# Side-chain changes in a minibinder against a four-helix bundle copper-binding protein

The target, a four-helix bundle copper-binding protein from Christiangramia forsetii: MRNEKLITALGNCINHCNYCADACLGEDDVQKMVKCIRLDRICAEACAALNQILAVDGAEVTGLVKYCKEICRKCADECSKHETQHCKDCAKACEECERACEEFLA

The starting design, a 79-residue minibinder: MSEEEFEAFLGAQLSNIKRYIETAKPKLEDKGLSKEQIKELFEEIAEDLGVILFFVADDDEDVEIVEERVKEVIEEKLS

This is the structural model for those sequences.
Amino acid sequence: MRNEKLITALGNCINHCNYCADACLGEDDVQKMVKCIRLDRICAEACAALNQILAVDGAEVTGLVKYCKEICRKCADECSKHETQHCKDCAKACEECERACEEFLA
Amino acid sequence: MSEEEFEAFLGAQLSNIKRYIETAKPKLEDKGLSKEQIKELFEEIAEDLGVILFFVADDDEDVEIVEERVKEVIEEKLS
Repeated sequence: MRNEKLITALGNCINHCNYCADACLGEDDVQKMVKCIRLDRICAEACAALNQILAVDGAEVTGLVKYCKEICRKCADECSKHETQHCKDCAKACEECERACEEFLA
Repeated sequence: MSEEEFEAFLGAQLSNIKRYIETAKPKLEDKGLSKEQIKELFEEIAEDLGVILFFVADDDEDVEIVEERVKEVIEEKLS
């Protein structure tokens, strides 16, 4: 599959970010999780948009890949501040996705 | 992207945000967030969605229309 490495990383990131955002809503102190929820949702949406467009041959994606790289970094940094498993897993998925974006841009 | 493809994409995004608000709003309220805090969260998400759509849309005017339509959905669901 064309761009399989990046497409796979985006899909994993989408899944972890969506799961993490929902899991944060169930935490006792949701107020502390608001920034994580926001970044999770935006990261998932950006990755989903890129993933959909990457399936179309000949599409220009450089700007969106750069944006996804930046959002994945921000989401990973925010999720890393929290000790819950869903945040740890999400941070790792976002770091892997950021690296996949970086490799695509190289 | 063709105009038809863009409208389908936009419709899906509006549907997604509607469903997310319906699911998340009661959970956030149950955890004690104020109406203002909840509105701010969704408005920030909507603004970032507008940025994503900038990379998909061919015209800056389309981005502004999307942002306004998303804000209208948020106002409707949070009223």

The site was mostly helical, with a loop at the target's E27 and D28. It mixed charged target residues (D22, R38, R41, E45) with nonpolar or aromatic ones (L25, V30, I42, A49, L64, Y67), and the binder met it mainly through helices 1 and 2. All structures and effects on binding described here were computed by a prediction model, not measured in a laboratory.

## Helix 2 and neighbouring contacts on helix 1

With the mutation D48->L in helix 2, predicted binding was much weaker than for the starting design. The aspartate had formed a salt bridge with the target's R38 and lain against its I42. Leucine carries no charge, and the model could no longer place the binder reliably, which suggested that nonpolar contact alone served this position poorly.

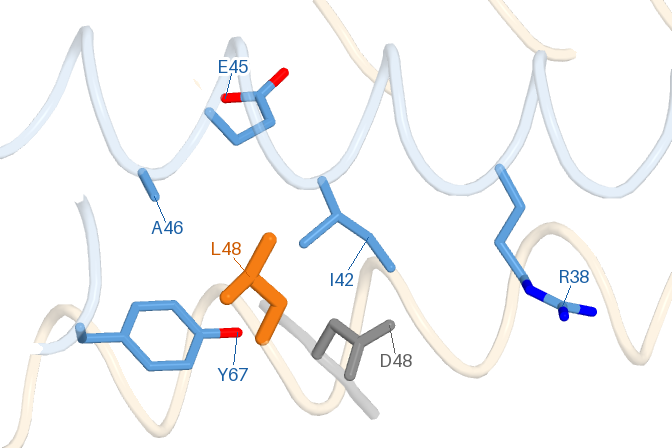
D48->L beside the target's R38, I42 and Y67, with the old side chain gray, the new one orange and target residues blue. In every panel, a dashed line is a polar contact in that particular model; the text goes by what most predictions agree on, which may be fewer bonds.

K27->M in helix 1 and I52->V in helix 2 together left the prediction about level, and the start remained the running best. Methionine gave up the lysine's salt bridge to the target's D22 but still touched its L25. Valine kept the target's A46 and Y67 and exchanged E45 for I42. The binder's Y20 and L41 also reached the target's L25 and V34, respectively, so losses and gains may have cancelled.

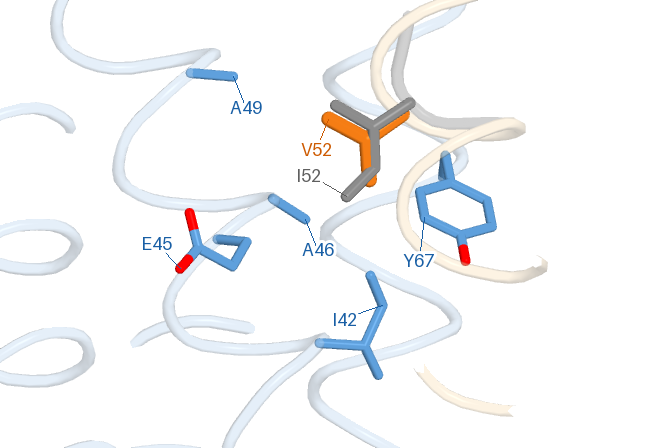
I52->V with the target's I42, E45, A46 and Y67.

F9->D, in helix 1, made the design less likely to bind, by the model. The phenylalanine had rested against the target's Q52, whereas the aspartate variant had no dependable placement. A carboxylate is costly to shield from water, and it probably suited this uncharged patch poorly.

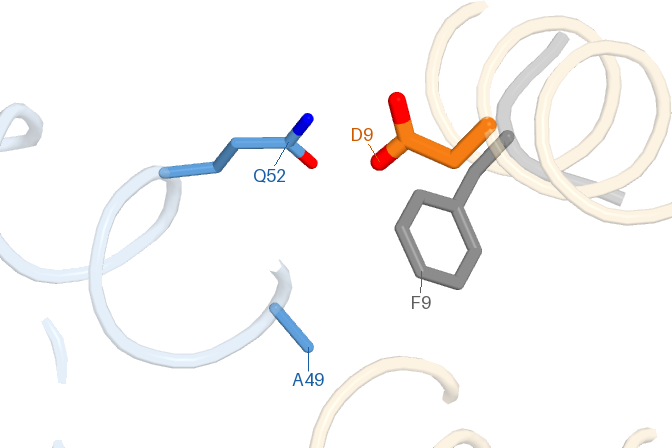
F9->D next to the target's A49 and Q52.

The design carrying I52->K in helix 2 came out behind in the prediction. Isoleucine had fitted against the target's E45, A46 and Y67. Although lysine could in principle pair with that glutamate, the binding geometry became uncertain. Given the earlier tolerance of valine, the position appeared to need a nonpolar side chain.

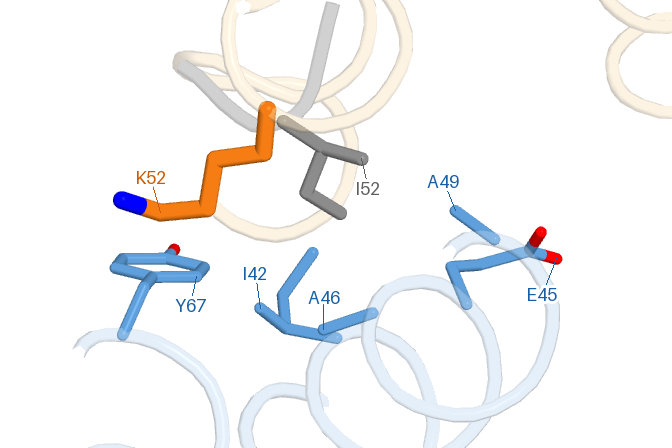
I52->K, laid onto the earlier design's pose, among the target's I42, E45, A46 and Y67.

Q13->N in helix 1 combined with I45->Y in helix 2 was inferior by the score. The glutamine had only grazed the target's E45, while the isoleucine had lain against its R41 and I42. No reliable complex emerged. The larger tyrosine may have crowded the interface, but the two mutations were not separated.

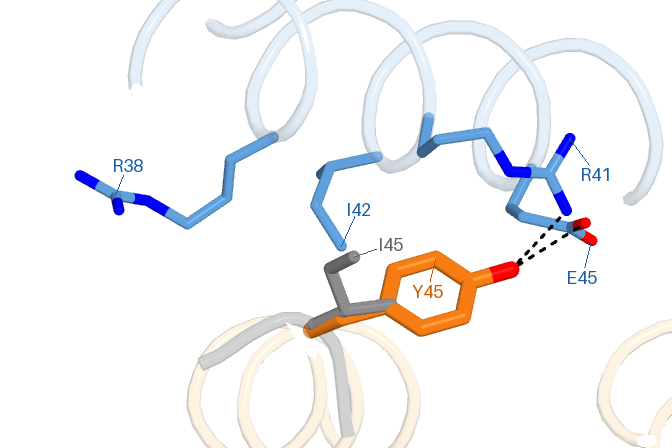
I45->Y with the target's R38, R41, I42 and E45.

E44->L, in helix 2, made essentially no difference to predicted binding and was not kept. Leucine lost the glutamate's salt bridge to the target's R38 but still lay along that arginine, and the binder's I52 picked up the target's I42. This charge pair therefore seemed dispensable.

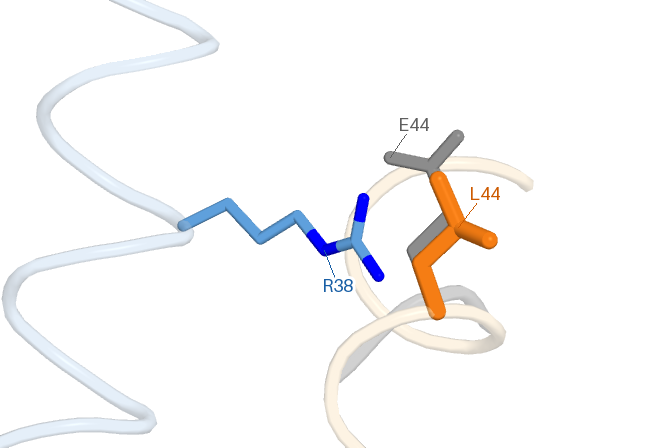
E44->L beside the target's R38.

After L41->K, a helical turn earlier, the design was far less likely to bind, by the model. The leucine had also leaned on the target's R38, and without it the binder's position was unresolved. Lysine presumably replaced a nonpolar contact with repulsion between positive charges.

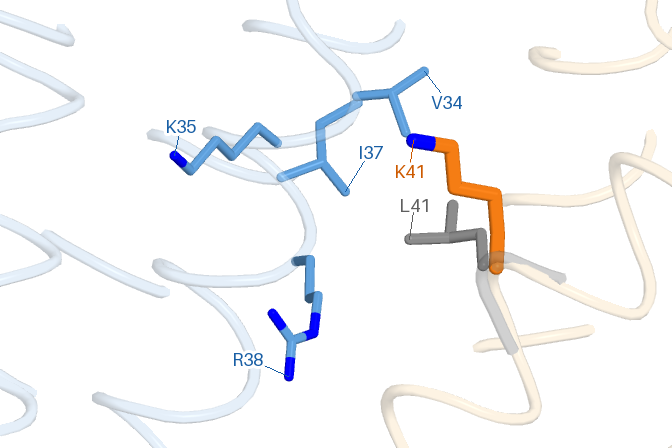
L41->K, laid onto the earlier design's pose, near the target's V34, I37 and R38.

## The far end of helix 1 and the target's loop

The helix 1 pair Y20->F and L28->K gave weaker predicted binding. The tyrosine had touched the target's R41 and the leucine its L25, but the variant could not be docked with any certainty. A charge facing that nonpolar target leucine was a plausible cause, although the missing tyrosine hydroxyl could not be excluded.

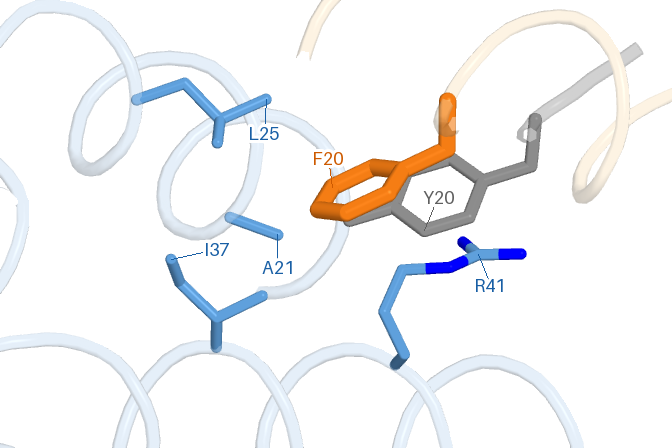
Y20->F with the target's A21, L25, I37 and R41.

K31->W, at the end of helix 1, came out far behind in the prediction. The lysine had run along the target's G26 and V30 and donated a hydrogen bond to the backbone of its E27. A rigid, bulky indole probably could not follow that path, and the model settled on no clear arrangement.

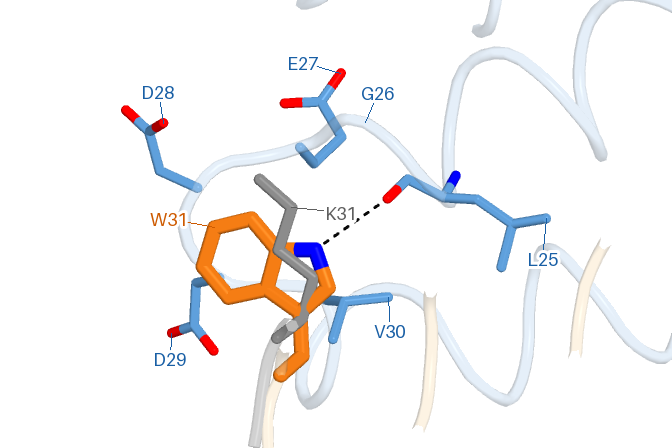
K31->W against the target's G26, E27, D28 and V30.

K31->W together with F55->W in helix 2 was much inferior by the score, again without a trustworthy complex. The phenylalanine had covered the target's G63, L64 and Y67. Because K31->W alone had caused a large drop, the result said little about tryptophan at binder position 55. The start was still the running best.

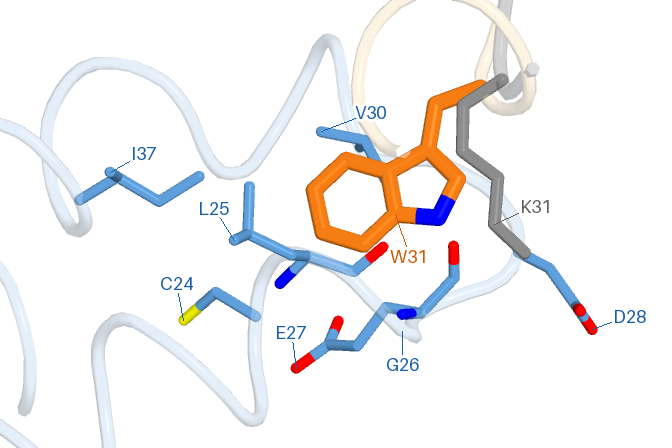
K31->W, laid onto the earlier design's pose, with the target's L25, G26, E27 and V30.

## Binder position 48 and the helix 1 face

With D48->E in helix 2, predicted binding was stronger, and this design became the running best. Glutamate kept the contact with the target's I42 and traded the salt bridge to R38 for a hydrogen bond to Y67. Its extra methylene probably let the carboxylate reach the tyrosine hydroxyl. The original salt bridge was evidently not the only way to satisfy this position.

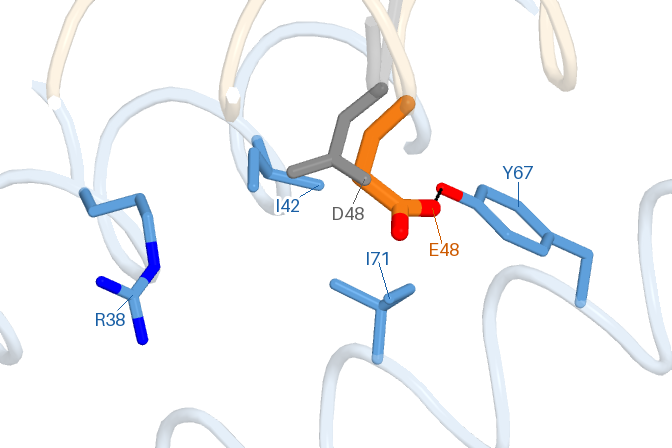
D48->E among the target's R38, I42, Y67 and I71.

Adding F9->V and N16->S in helix 1 put the design ahead in the prediction, and both were carried forward. Valine touched the target's A49 and Q52, as phenylalanine had in the running best. Serine formed hydrogen bonds to the target's R41 and E45, where asparagine had made no lasting contact. The binder's M1 reached the target's I53 and its Y20 engaged the target's A21, while its L33 left the target's V30. The serine's bonds offered a likely explanation, but neither mutation was tested alone.

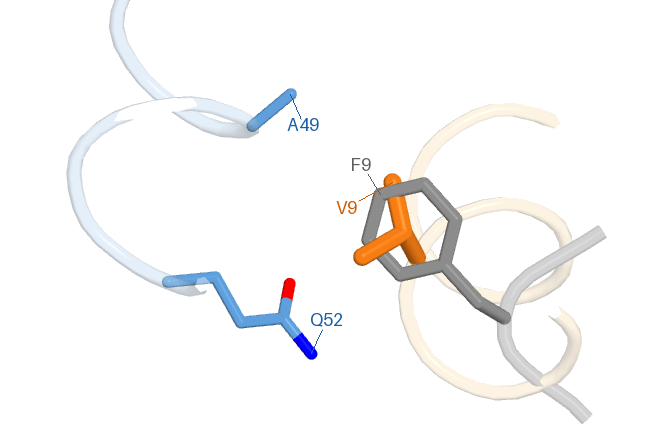
F9->V next to the target's A49 and Q52.

K27->R, in helix 1, scored about the same as the running best and was dropped. Arginine reproduced the lysine's salt bridge to the target's D22 and its contact with L25, as expected of another long, positive side chain. Elsewhere, the binder's V9 slipped away from the target's Q52.

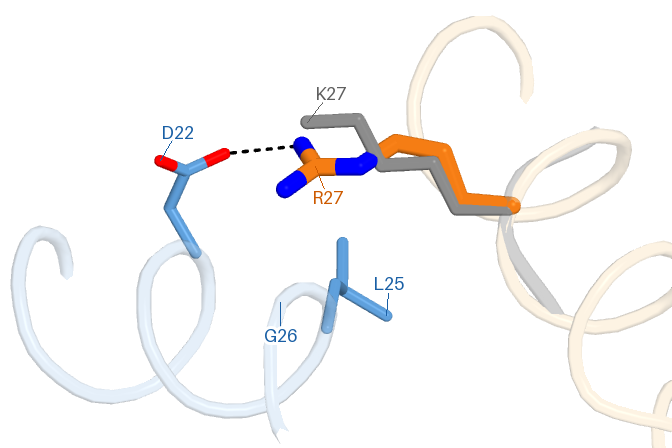
K27->R with the target's D22, L25 and G26.

For A24->V in helix 1, predicted binding was much weaker. Both side chains touched the target's L25, but contacts disappeared along the helix: binder V9 with target Q52, and the hydrogen bonds from binder S16 to target R41 and from binder Y20 to the target's A21 backbone. The branched valine may have acted as a wedge where alanine had allowed a close approach.

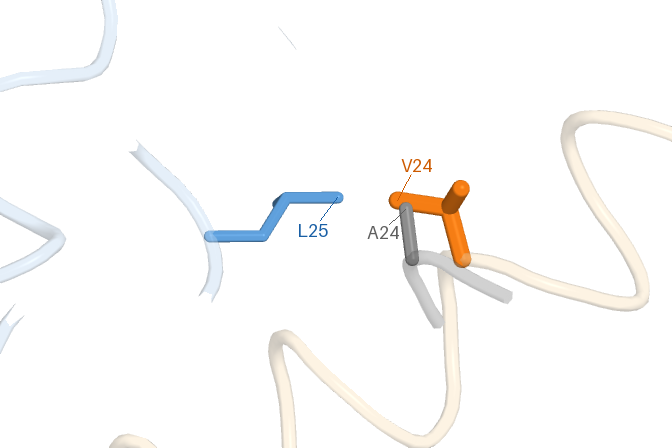
A24->V facing the target's L25.

E48->I, in helix 2, was inferior by the score. Isoleucine lay against the target's I42 and Y67 but could not hydrogen-bond to the tyrosine. The binder's Y20 also lost the target's A21 and L25, although its Q13 gained a hydrogen bond to the target's E45 backbone. As with leucine earlier, a purely nonpolar side chain appeared to be a poor substitute for an acid here.

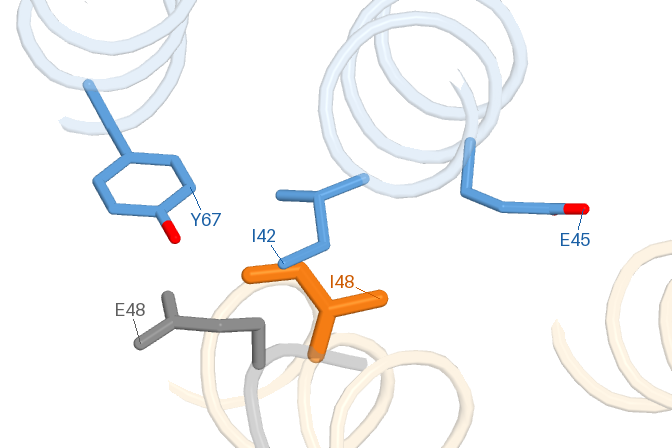
E48->I with the target's I42, E45 and Y67.

Q13->R, in helix 1, made the design far more likely to bind, by the model, and it became the running best. Glutamine had only brushed the target's E45 and A49. Arginine formed a salt bridge with the target's E45, lay across its A48 and A49, and hydrogen-bonded to its Q52. A long aliphatic stem with a charged tip seemed well matched to alanines flanked by polar groups. The binder also gained contacts from its A8 backbone to the target's Q52, from K31 to the target's G26 and from L33 to the target's V30, while its Y20 let go of the target's A21 and L25.

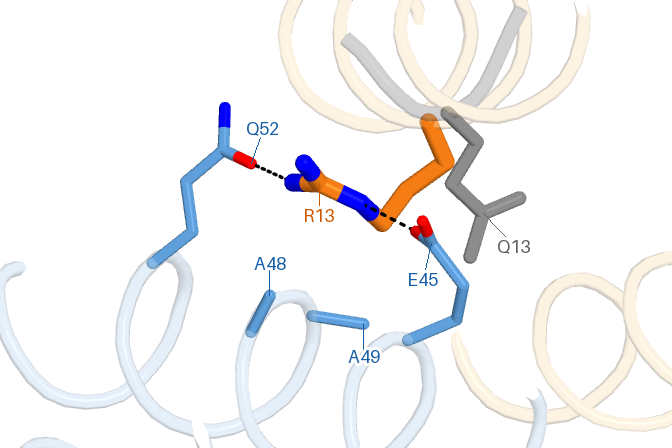
Q13->R among the target's E45, A48, A49 and Q52.

Y20->F with K27->R, both in helix 1, left predicted binding about unchanged, and neither was kept. Phenylalanine retained the target's R41 and added L25. Arginine kept the lysine's contacts and added a hydrogen bond to the target's D22 backbone. The binder's I17 and A24 reached the target's E45 and L25, respectively, but its A8 lost the bond to the target's Q52. The extra contacts brought no clear benefit, and the tyrosine hydroxyl appeared unnecessary in this background.

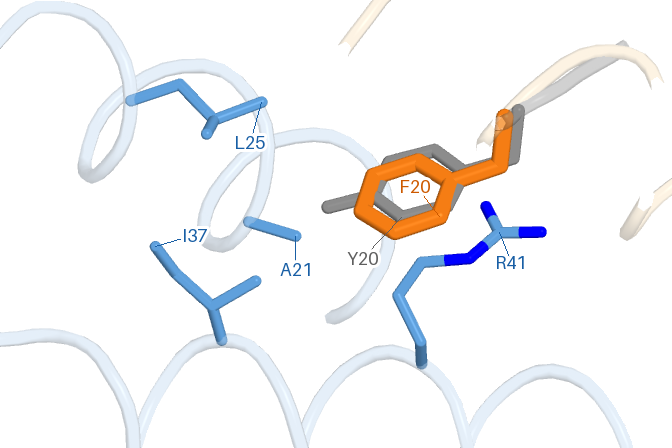
Y20->F beside the target's A21, L25, I37 and R41.

## What the target wants from a binder

The best design overall carried F9->V, Q13->R, N16->S and D48->E. It came out far ahead of the start in the prediction, with a confidently modelled interface.

Its sequence was: MSEEEFEAVLGARLSSIKRYIETAKPKLEDKGLSKEQIKELFEEIAEELGVILFFVADDDEDVEIVEERVKEVIEEKLS

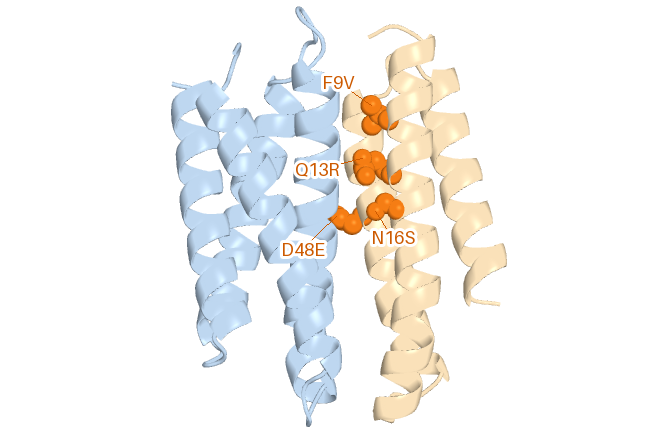
The final complex, with the target pale blue, the binder pale orange and the side chains that differ from the start as orange spheres.

On helix 1, the predictions favored arginine at binder position 13, which spanned the target's E45 to Q52 and gave the largest single gain. Valine at 9 and serine at 16 were favored as a pair. Binder position 24 did better with a small alanine opposite the target's L25, and position 31 with a slender lysine beside the target's loop. Position 27 accepted lysine or arginine, and position 20 appeared to accept tyrosine or phenylalanine.

On helix 2, the predictions favored an acid at binder position 48, preferably a glutamate that could reach the target's Y67, with nonpolar side chains at 41 and 52. The binder's L28, I45 and F55 also remained in the interface, but were never varied alone. The salt bridge from binder position 44 appeared optional.

The changes to avoid, by the model, were lysine at binder positions 41 and 52, aspartate at 9, added bulk at 24 and 31, and leucine or isoleucine in place of the acid at 48.